# Side-chain replacements in a minibinder against a T-box protein

The starting design is a 73-residue minibinder that lies along the strands of its target, a T-box domain-containing protein from Pancrustacea. All structures and binding outcomes here are computed predictions, and none comes from an experiment.

Target sequence: MFPTVKVRLSGLEPTASYIVFLDIVPVDDKRYRYVYHSSQWMVAGSGDSPLHHNLYVHPDSAATGQLWMAQGVVAFDKLKLTNNRKPLVRGQISLHSMHKYLPRVHILPTTDLETPAECQACVERALTYTFPETTFITVTAYQNQQVRLRRHYTKFNLNMFYRGNL

Starting design: QRIELRAESPGNPKVKVWLVFEDASLEDLEEYASQDKGTIVIFDLEAVKSKEVREIMKKWNKQALEFIEKQEQ

Folding the sequences together gives this model.
Amino acid sequence: MFPTVKVRLSGLEPTASYIVFLDIVPVDDKRYRYVYHSSQWMVAGSGDSPLHHNLYVHPDSAATGQLWMAQGVVAFDKLKLTNNRKPLVRGQISLHSMHKYLPRVHILPTTDLETPAECQACVERALTYTFPETTFITVTAYQNQQVRLRRHYTKFNLNMFYRGNL
Amino acid sequence: QRIELRAESPGNPKVKVWLVFEDASLEDLEEYASQDKGTIVIFDLEAVKSKEVREIMKKWNKQALEFIEKQEQ
Repeated sequence: MFPTVKVRLSGLEPTASYIVFLDIVPVDDKRYRYVYHSSQWMVAGSGDSPLHHNLYVHPDSAATGQLWMAQGVVAFDKLKLTNNRKPLVRGQISLHSMHKYLPRVHILPTTDLETPAECQACVERALTYTFPETTFITVTAYQNQQVRLRRHYTKFNLNMFYRGNL
Repeated sequence: QRIELRAESPGNPKVKVWLVFEDASLEDLEEYASQDKGTIVIFDLEAVKSKEVREIMKKWNKQALEFIEKQEQ
């Protein structure tokens, strides 16, 4: 995911153990297109069917409150987004392209949890934090040898983006 | 330039989280995009109330869109 979600934590109990995890939730049921002339996102139609809700557990989890706060900045720099309905690799979040989303950060006090990624009840027990300013729209970019060598592959992706083909 | 925004959370808990904004470079974006496949985030500027955050996100959106357009050429 780029740009990377970065946070600073405070008020944790220094000796308590915490799991930090992230999810991304849809803001609405709309599909968007970018209008380059006006530099605006416009509604293009009804959104796609909801995807499975995936959690991303920060790889430093679990850690003490002191360790989390001592980092200064906790970065989700290894988080990957995919437009596949099923993530190919653990730690990917599946999203629709050209849809509007909001990231959430969750903090869960724990004594010794080892598998928080599969626990929906973990979200209900967690402290949840939202950032209205980070409402975003997804654009899928492809970077492979053929794309770098062939202009029309890049132009095809751009046409889907700018001309509302999605 | 580094800006921090306090996150919203129900019940106003003792534990606090700040979102950290930093300028992303075009070089960082190019390194990210050199991967097999990636999703570039374009911010919804309509959702942004802070002028300082909006300027950072506007700069990012411009750089990201110019990068995507360059891949056509």

The binder's second strand pairs through backbone hydrogen bonds with target Lys6, Arg8 and Ser10, and its third strand pairs with target Ile137 and Val139. Binder Ala7, Val17 and Leu19 gather around target Phe131, while Leu29, Tyr32 and Trp60, from the binder's two helices, surround target Phe2. Salt bridges join binder Glu4, Lys14, Glu22 and Asp44 to target Arg8, Glu13, Lys6 and Lys100, respectively. Each step is made on the best design so far and compared with it, and only a step that ranks higher is carried forward.

## Step 1: Ala7 to Thr and Ala47 to Met

Replacing Ala7 with Thr and Ala47 with Met, both in binder loops, leaves predicted binding unchanged. Thr7 rests against target Tyr129 and Phe131 as alanine does, and the longer Met47 reaches target Pro132 and Thr135. Binder Glu8, however, loses its contacts with target Thr130 and Pro132, so gains and losses may cancel.

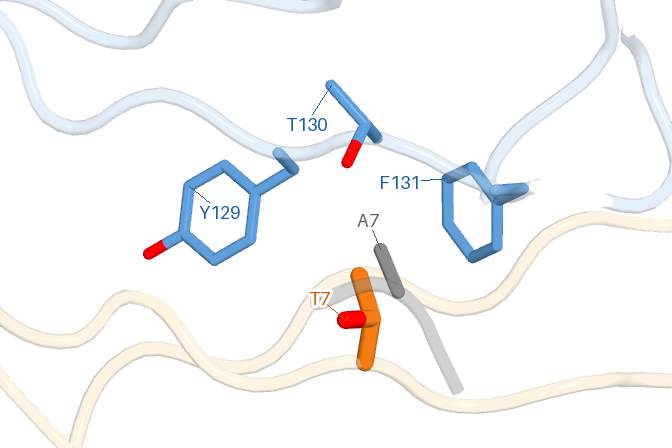
Ala7 to Thr, with the old side chain in gray, the new one in orange, and target Tyr129, Thr130 and Phe131 in blue. Throughout, dashed lines are the polar contacts of just the one model drawn; the description keeps to bonds found in a majority of the models.

## Step 2: Trp18 to Tyr

With Trp18 changed to Tyr in the second strand, the design ranks about level. The smaller ring gives up contact with target Ser10 but still lies against target Arg8, and the backbone hydrogen bond to that residue survives. Either aromatic side chain appears adequate here, and the starting design stays in place.

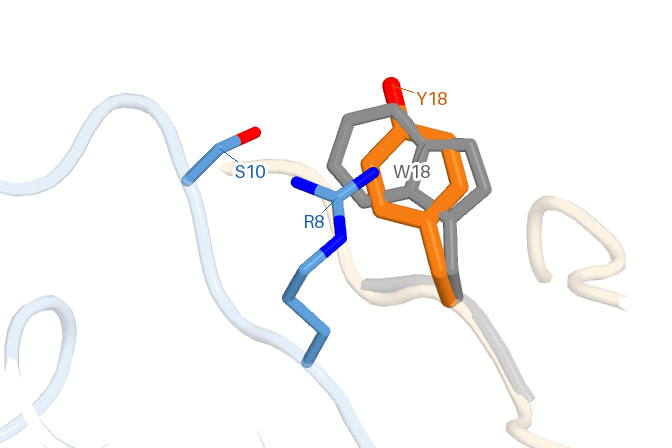
Trp18 to Tyr beside target Arg8 and Ser10.

## Step 3: Ser9 to Phe

Ser9 to Phe, in the loop after the first strand, makes no appreciable difference to computed binding. Phenylalanine lacks the hydroxyl that bonds to the backbone of target Thr128, but it stays against target Tyr129. The ring may compensate for the missing bond, or that bond may contribute little.

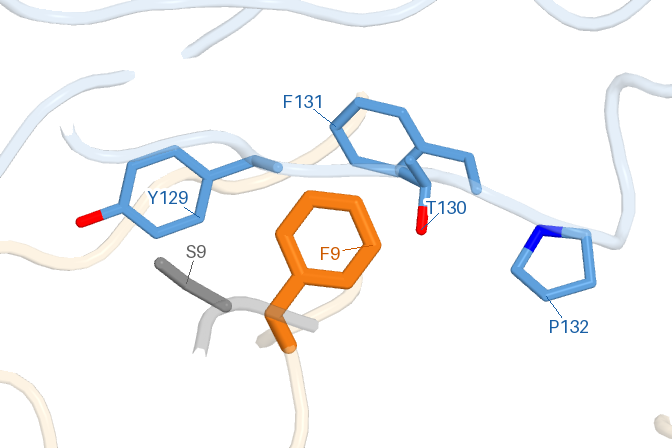
Ser9 to Phe near target Tyr129, Thr130, Phe131 and Pro132, with the old binder laid onto the new pose.

## Step 4: Leu65 to Asp

Leu65 to Asp, in the second helix, is predicted to impair binding. Leucine sits against the ring of target Tyr34, whereas aspartate hardly reaches it. A short, charged side chain is probably a poor substitute in this hydrophobic contact, and aspartate is also less favorable within a helix.

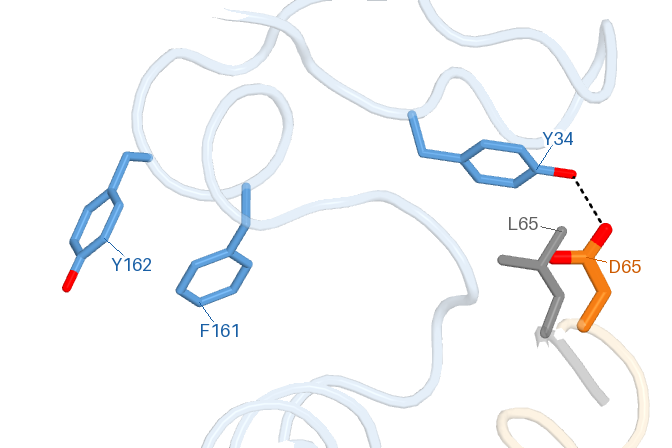
Leu65 to Asp with target Tyr34, Phe161 and Tyr162.

## Step 5: Glu72 to Gln

Predicted binding holds steady when Glu72, at the end of the second helix, becomes Gln. Glutamate contacts target Lys155 and Leu158, and its neutral counterpart keeps only Leu158. The negative charge seems dispensable despite the nearby lysine.

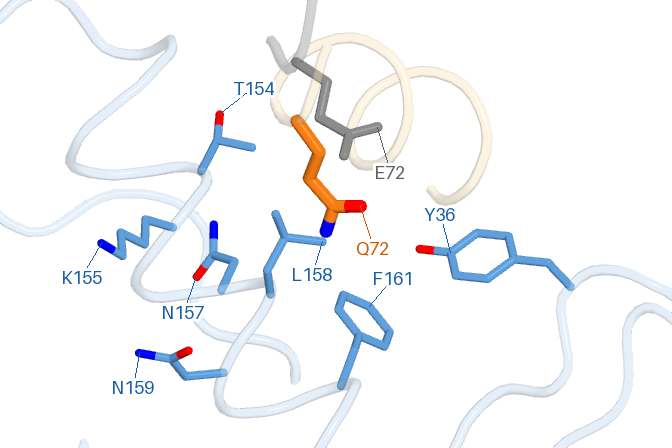
Glu72 to Gln among target residues including Tyr36, Lys155 and Leu158.

## Step 6: Val41 to Trp

Val41 to Trp, in the third strand, scores on a par with the best design so far. Tryptophan retains valine's contacts with target Met1, Pro3 and Phe136 and extends to target Phe2, Val5 and Pro103. The site accommodates a much larger hydrophobic group, but the added contact brings no predicted benefit.

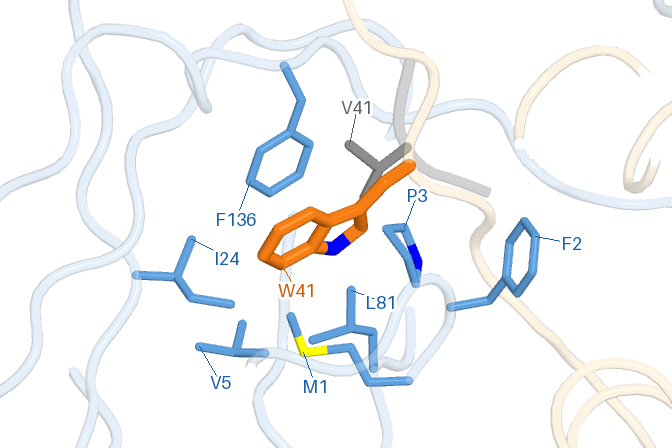
Val41 to Trp among target residues including Met1, Phe2, Pro3, Val5 and Phe136.

## Step 7: Glu8 to Gln

Changing the loop residue Glu8 to Gln leaves the ranking essentially where it is. Both residues form a backbone hydrogen bond with target Thr130 and lean against target Pro132. Neither interaction requires a charge, which plausibly explains the tolerance.

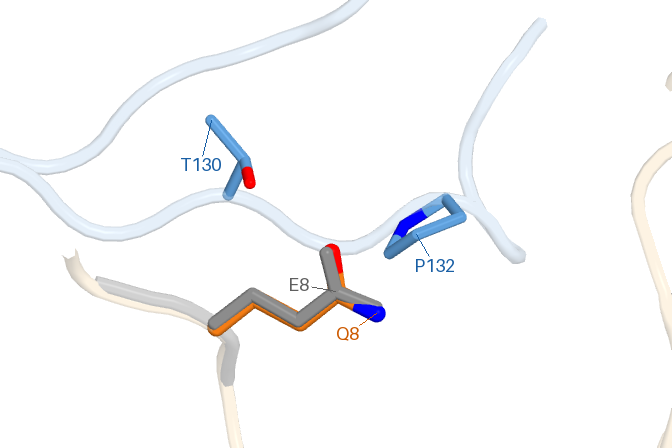
Glu8 to Gln next to target Thr130 and Pro132.

## Step 8: Trp18 to Tyr and Tyr32 to His

When Trp18 to Tyr is combined with Tyr32 to His in the first helix, computed binding goes up sharply. Tyr18 behaves as in step 2. The smaller His32 remains against target Phe2 but, in this model, gives up tyrosine's contact with target Met1, including a hydrogen bond to its backbone. One helical turn away, binder Asp36 now hydrogen-bonds to the backbones of target Met1 and Leu81, while binder Val41 loses its backbone bond to target Phe2.

Because Tyr18 alone is neutral, the gain probably comes from His32 or from the combination, perhaps by making room for Asp36 to engage. Both replacements are carried forward.

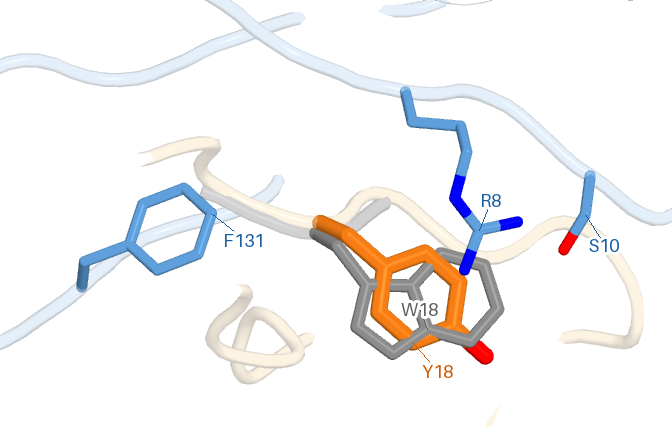
Trp18 to Tyr with target Arg8, Ser10 and Phe131.

## Step 9: Val20 to Glu

Val20 to Glu, in the second strand, ranks lower than the new best design. The backbone bond to target Lys6 persists, but the side chain leaves target Lys6 and Val7 for Arg8, without forming a salt bridge. Valine's nonpolar surface and preference for strands seem worth more than an acidic group near these basic residues.

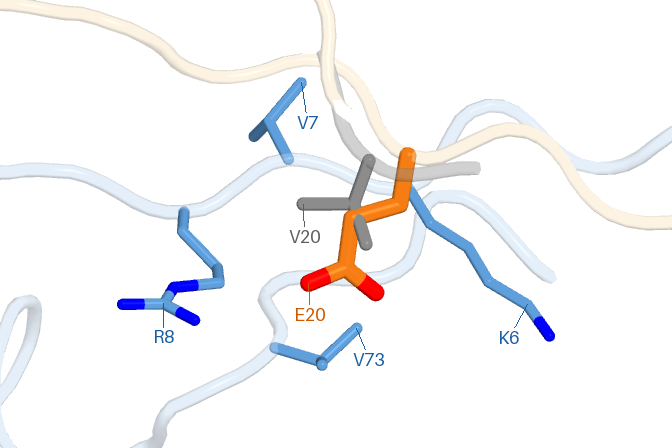
Val20 to Glu beside target Lys6, Val7, Arg8 and Val73.

## Step 10: Arg6 to Pro

Predicted binding is reduced by Arg6 to Pro in the binder's first strand. Neither residue has a persistent contact with the target, so the effect is presumably indirect, perhaps through proline distorting the strand. Binder Asp36 also loses its bonds to target Met1 and Leu81, although the contacts do not show why.

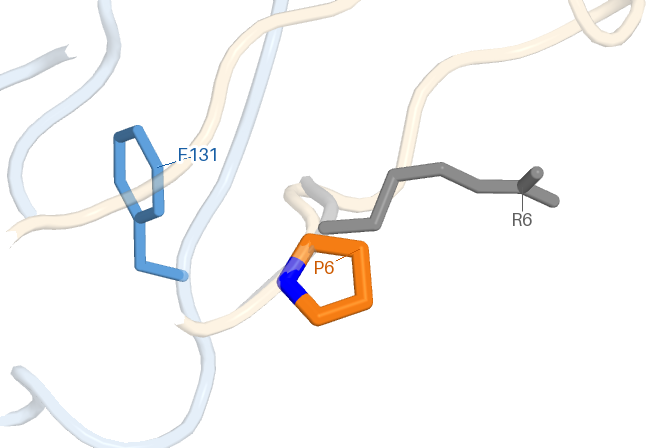
Arg6 to Pro, shown with target Phe131.

## Step 11: Val20 to Leu and Asp44 to Ile

Together, Val20 to Leu and Asp44 to Ile score far below the best design so far. Leu20 keeps valine's contacts and adds target Arg8 and Val73. Ile44, in the loop after the third strand, keeps the backbone bond to target Thr135 and gains contact with target Phe136 and Ile137, but cannot form the salt bridge to target Lys100. Leaving that lysine without its partner is a plausible cause, though neither replacement is tested alone.

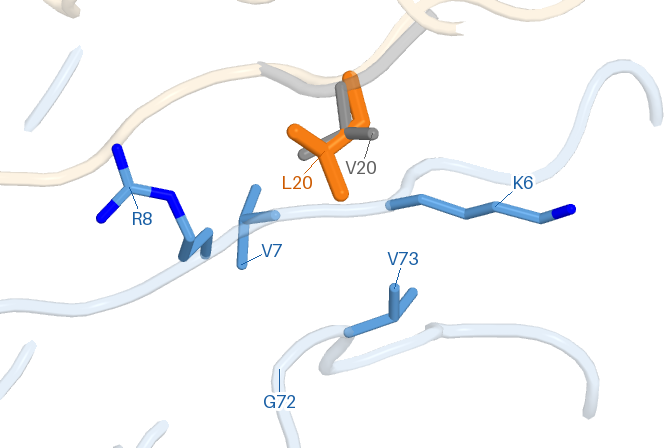
Val20 to Leu with target Lys6, Val7, Arg8, Gly72 and Val73.

## Step 12: Asp36 to Asn

Computed binding goes down when Asp36, in the first helix, becomes Asn. The hydrogen bonds to the backbones of target Met1 and Leu81 disappear, the binder shifts on the target, and asparagine only grazes target Gln143. Since the two side chains are nearly the same size, the site appears to need the carboxylate itself.

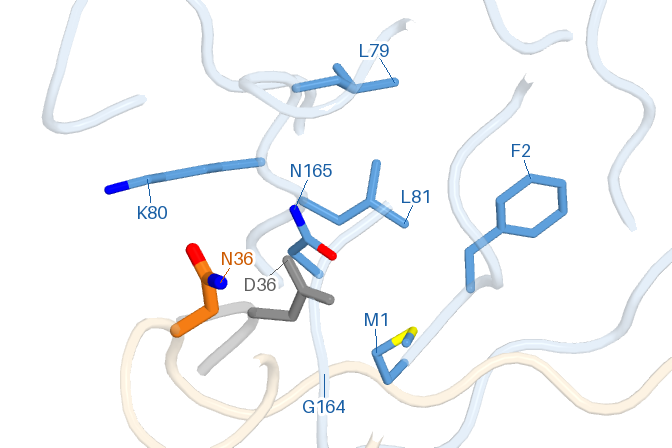
Asp36 to Asn near target residues including Met1, Phe2, Lys80 and Leu81.

## Step 13: Asp36 to Ala

Asp36 to Ala ranks lower. Alanine has no side-chain group to bond with target Met1 or Leu81 and makes only marginal contact with target Gln143. Although alanine suits a helix, this result and step 12 together suggest that aspartate's polar contacts matter more.

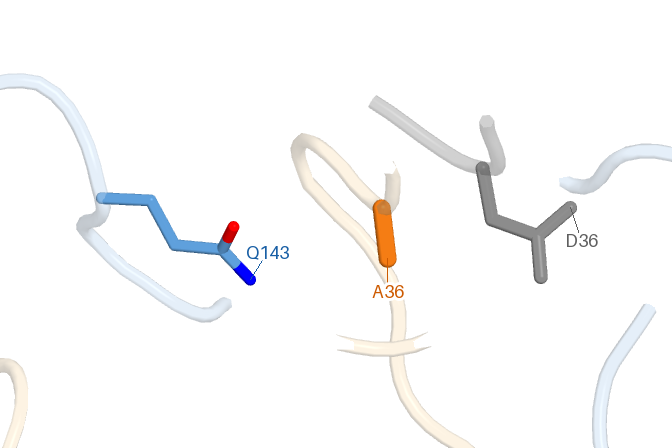
Asp36 to Ala near target Gln143, with the old binder superimposed on the new pose.

## Step 14: Ile40 to Val

Ile40 to Val, in the third strand, is predicted to improve binding. Valine is one carbon smaller, retains the branching that suits a strand, and makes the same backbone bond to target Val139. Elsewhere, binder Glu27 gains hydrogen bonds to target Thr4 and a salt bridge to target Lys6, while binder Met57 leaves target Glu133 and Thr134. The new polar contacts may account for the gain, but their link to position 40 is unclear. Val40 is carried forward with Tyr18 and His32.

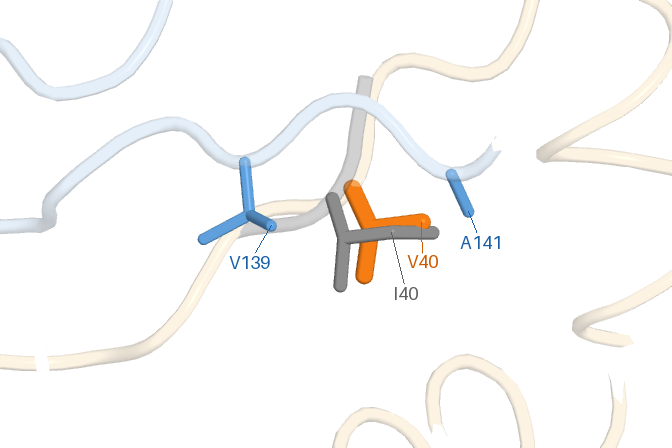
Ile40 to Val beside target Val139 and Ala141.

## Step 15: Ala7 to Pro

Replacing Ala7 with Pro greatly reduces predicted binding. Proline still meets target Tyr129 and Phe131, but binder Ser9 separates from target Thr128 and Tyr129, and binder Val17 from target Phe131. Threonine is tolerated here in step 1, and the Ser9 hydrogen bond is expendable in step 3, so a wider distortion from proline's constrained backbone is the likelier cause.

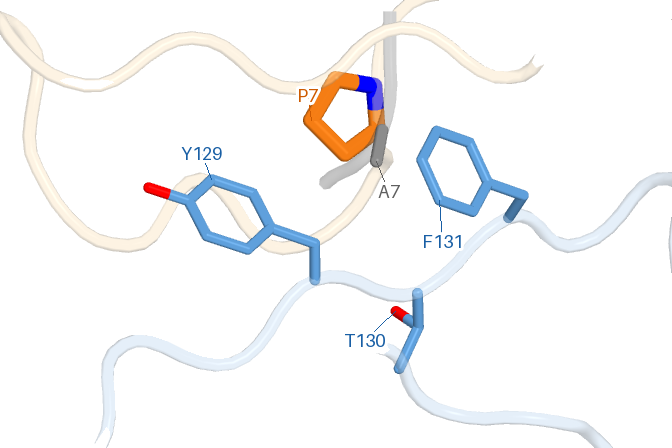
Ala7 to Pro against target Tyr129, Thr130 and Phe131.

## Step 16: Val40 to Pro and Glu72 to Ala

The design with Val40 to Pro and Glu72 to Ala ranks far lower. Pro40 has no amide hydrogen, and the backbone pairing with target Val139 is lost. Position 72 trades target Arg151 for Leu158, and binder Glu27 loses its bonds to target Thr4. Broken strand pairing is the more probable cause, given that position 72 accepts glutamine, but the two replacements are not separated.

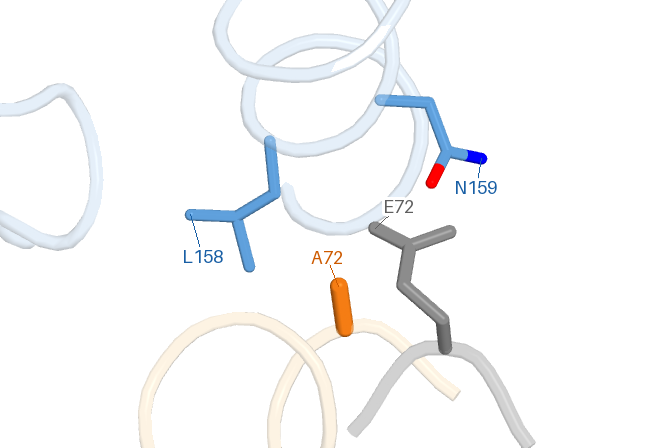
Glu72 to Ala near target Leu158 and Asn159, with the old binder overlaid on the new pose.

## Step 17: Ala7 to Pro and Leu19 to Asn

Computed binding drops steeply with Ala7 to Pro plus Leu19 to Asn. Pro7 keeps alanine's contacts, while Asn19 in the second strand retains target Phe131 but loses Thr134. The binder moves, and its Pro13 comes away from target Leu127 and Tyr129. A polar amide may suit this hydrophobic patch poorly, but Pro7 alone already causes a large drop, so the cost of Asn19 is unknown.

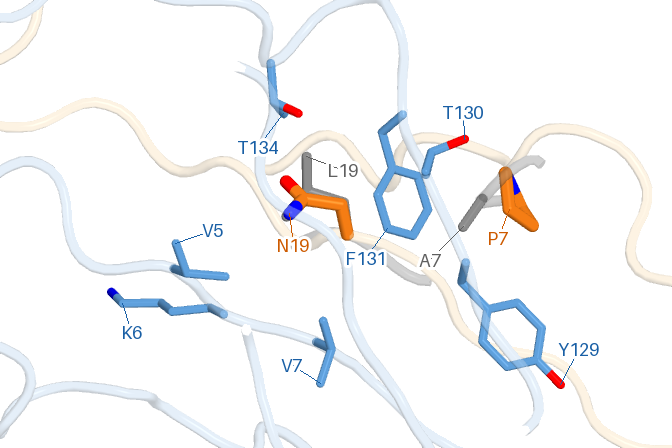
Leu19 to Asn and Ala7 to Pro with target residues including Val7, Tyr129, Phe131 and Thr134.

## Step 18: Lys49 to Arg

Lys49 to Arg, in a binder loop, is predicted to impair binding severely. Both residues are positively charged, and neither has a lasting contact with the target. Binder Glu27 loses its hold on target Phe2 and Thr4, but the local contacts do not explain so large an effect.

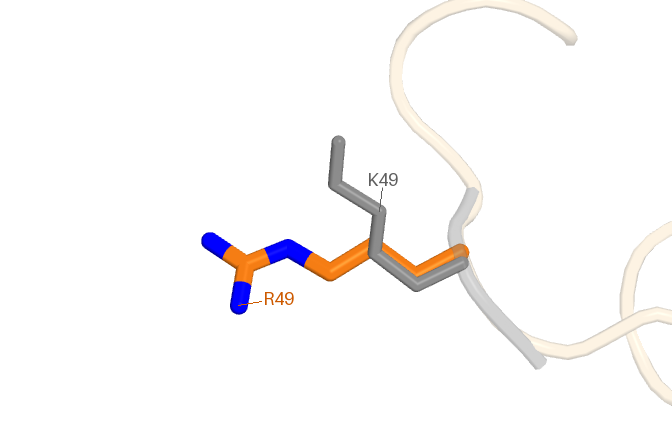
Lys49 to Arg, with no target residue near enough to be drawn.

## Step 19: Ile42 to Val and Glu69 to Arg

Predicted binding is unchanged by Ile42 to Val with Glu69 to Arg. In the third strand, Val42 preserves the contact with target Trp41 and the backbone bond to target Ile137. In the second helix, Arg69 lies against target Tyr36 as glutamate does, suggesting that this contact depends little on charge. Neither replacement is kept.

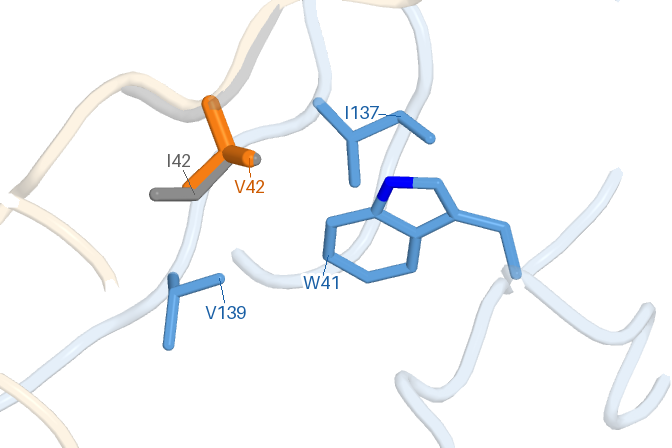
Ile42 to Val beside target Trp41, Ile137 and Val139.

## The final design and what the target favors

The best design overall comes from step 14. It carries Trp18 to Tyr, Tyr32 to His and Ile40 to Val, ranks far higher than the start, and has a confidently predicted interface.

Final design: QRIELRAESPGNPKVKVYLVFEDASLEDLEEHASQDKGTVVIFDLEAVKSKEVREIMKKWNKQALEFIEKQEQ

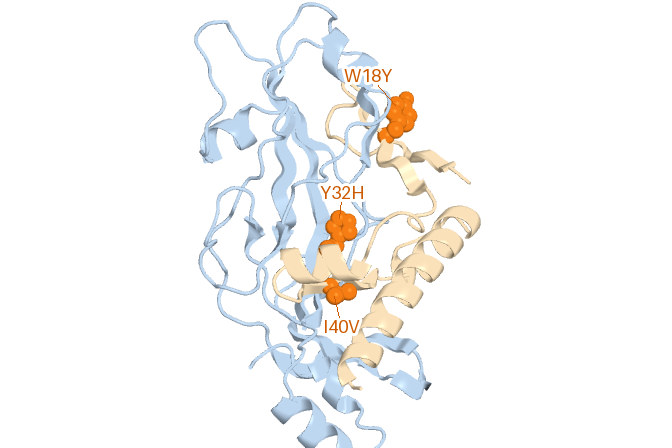
The final complex, with the target in pale blue, the binder in pale orange, and the side chains that differ from the start as orange spheres.

The predictions favor a binder that pairs its backbone with two stretches of the target, Lys6 to Ser10 and Thr135 to Ala141. Compact, branched hydrophobic residues suit these binder strands: valine at 20, valine over isoleucine at 40, and either at 42. Binder position 18 accepts tyrosine or tryptophan, and extra bulk at 41 adds nothing. Binder Ala7, Val17 and Leu19 cover target Phe131 in the final model.

At the target's N-terminus, the favored arrangement is binder His32 with Asp36. In the final model, histidine lies against target Phe2 and also bonds to the backbone of target Met1, while aspartate bonds to the backbones of target Met1 and Leu81, a role that neither asparagine nor alanine fills. Acidic residues at binder positions 27 and 44, facing target Lys6 and Lys100, also appear useful, on less direct evidence. Charge seems to matter little at binder positions 8, 69 and 72.

The predictions disfavor proline at binder positions 6 and 7, and probably at 40, as well as acidic residues in place of the hydrophobic Val20 and Leu65. They also disfavor arginine at 49, for no evident reason. Overall, they favor intact strand pairing and well-placed polar groups over simply adding hydrophobic surface.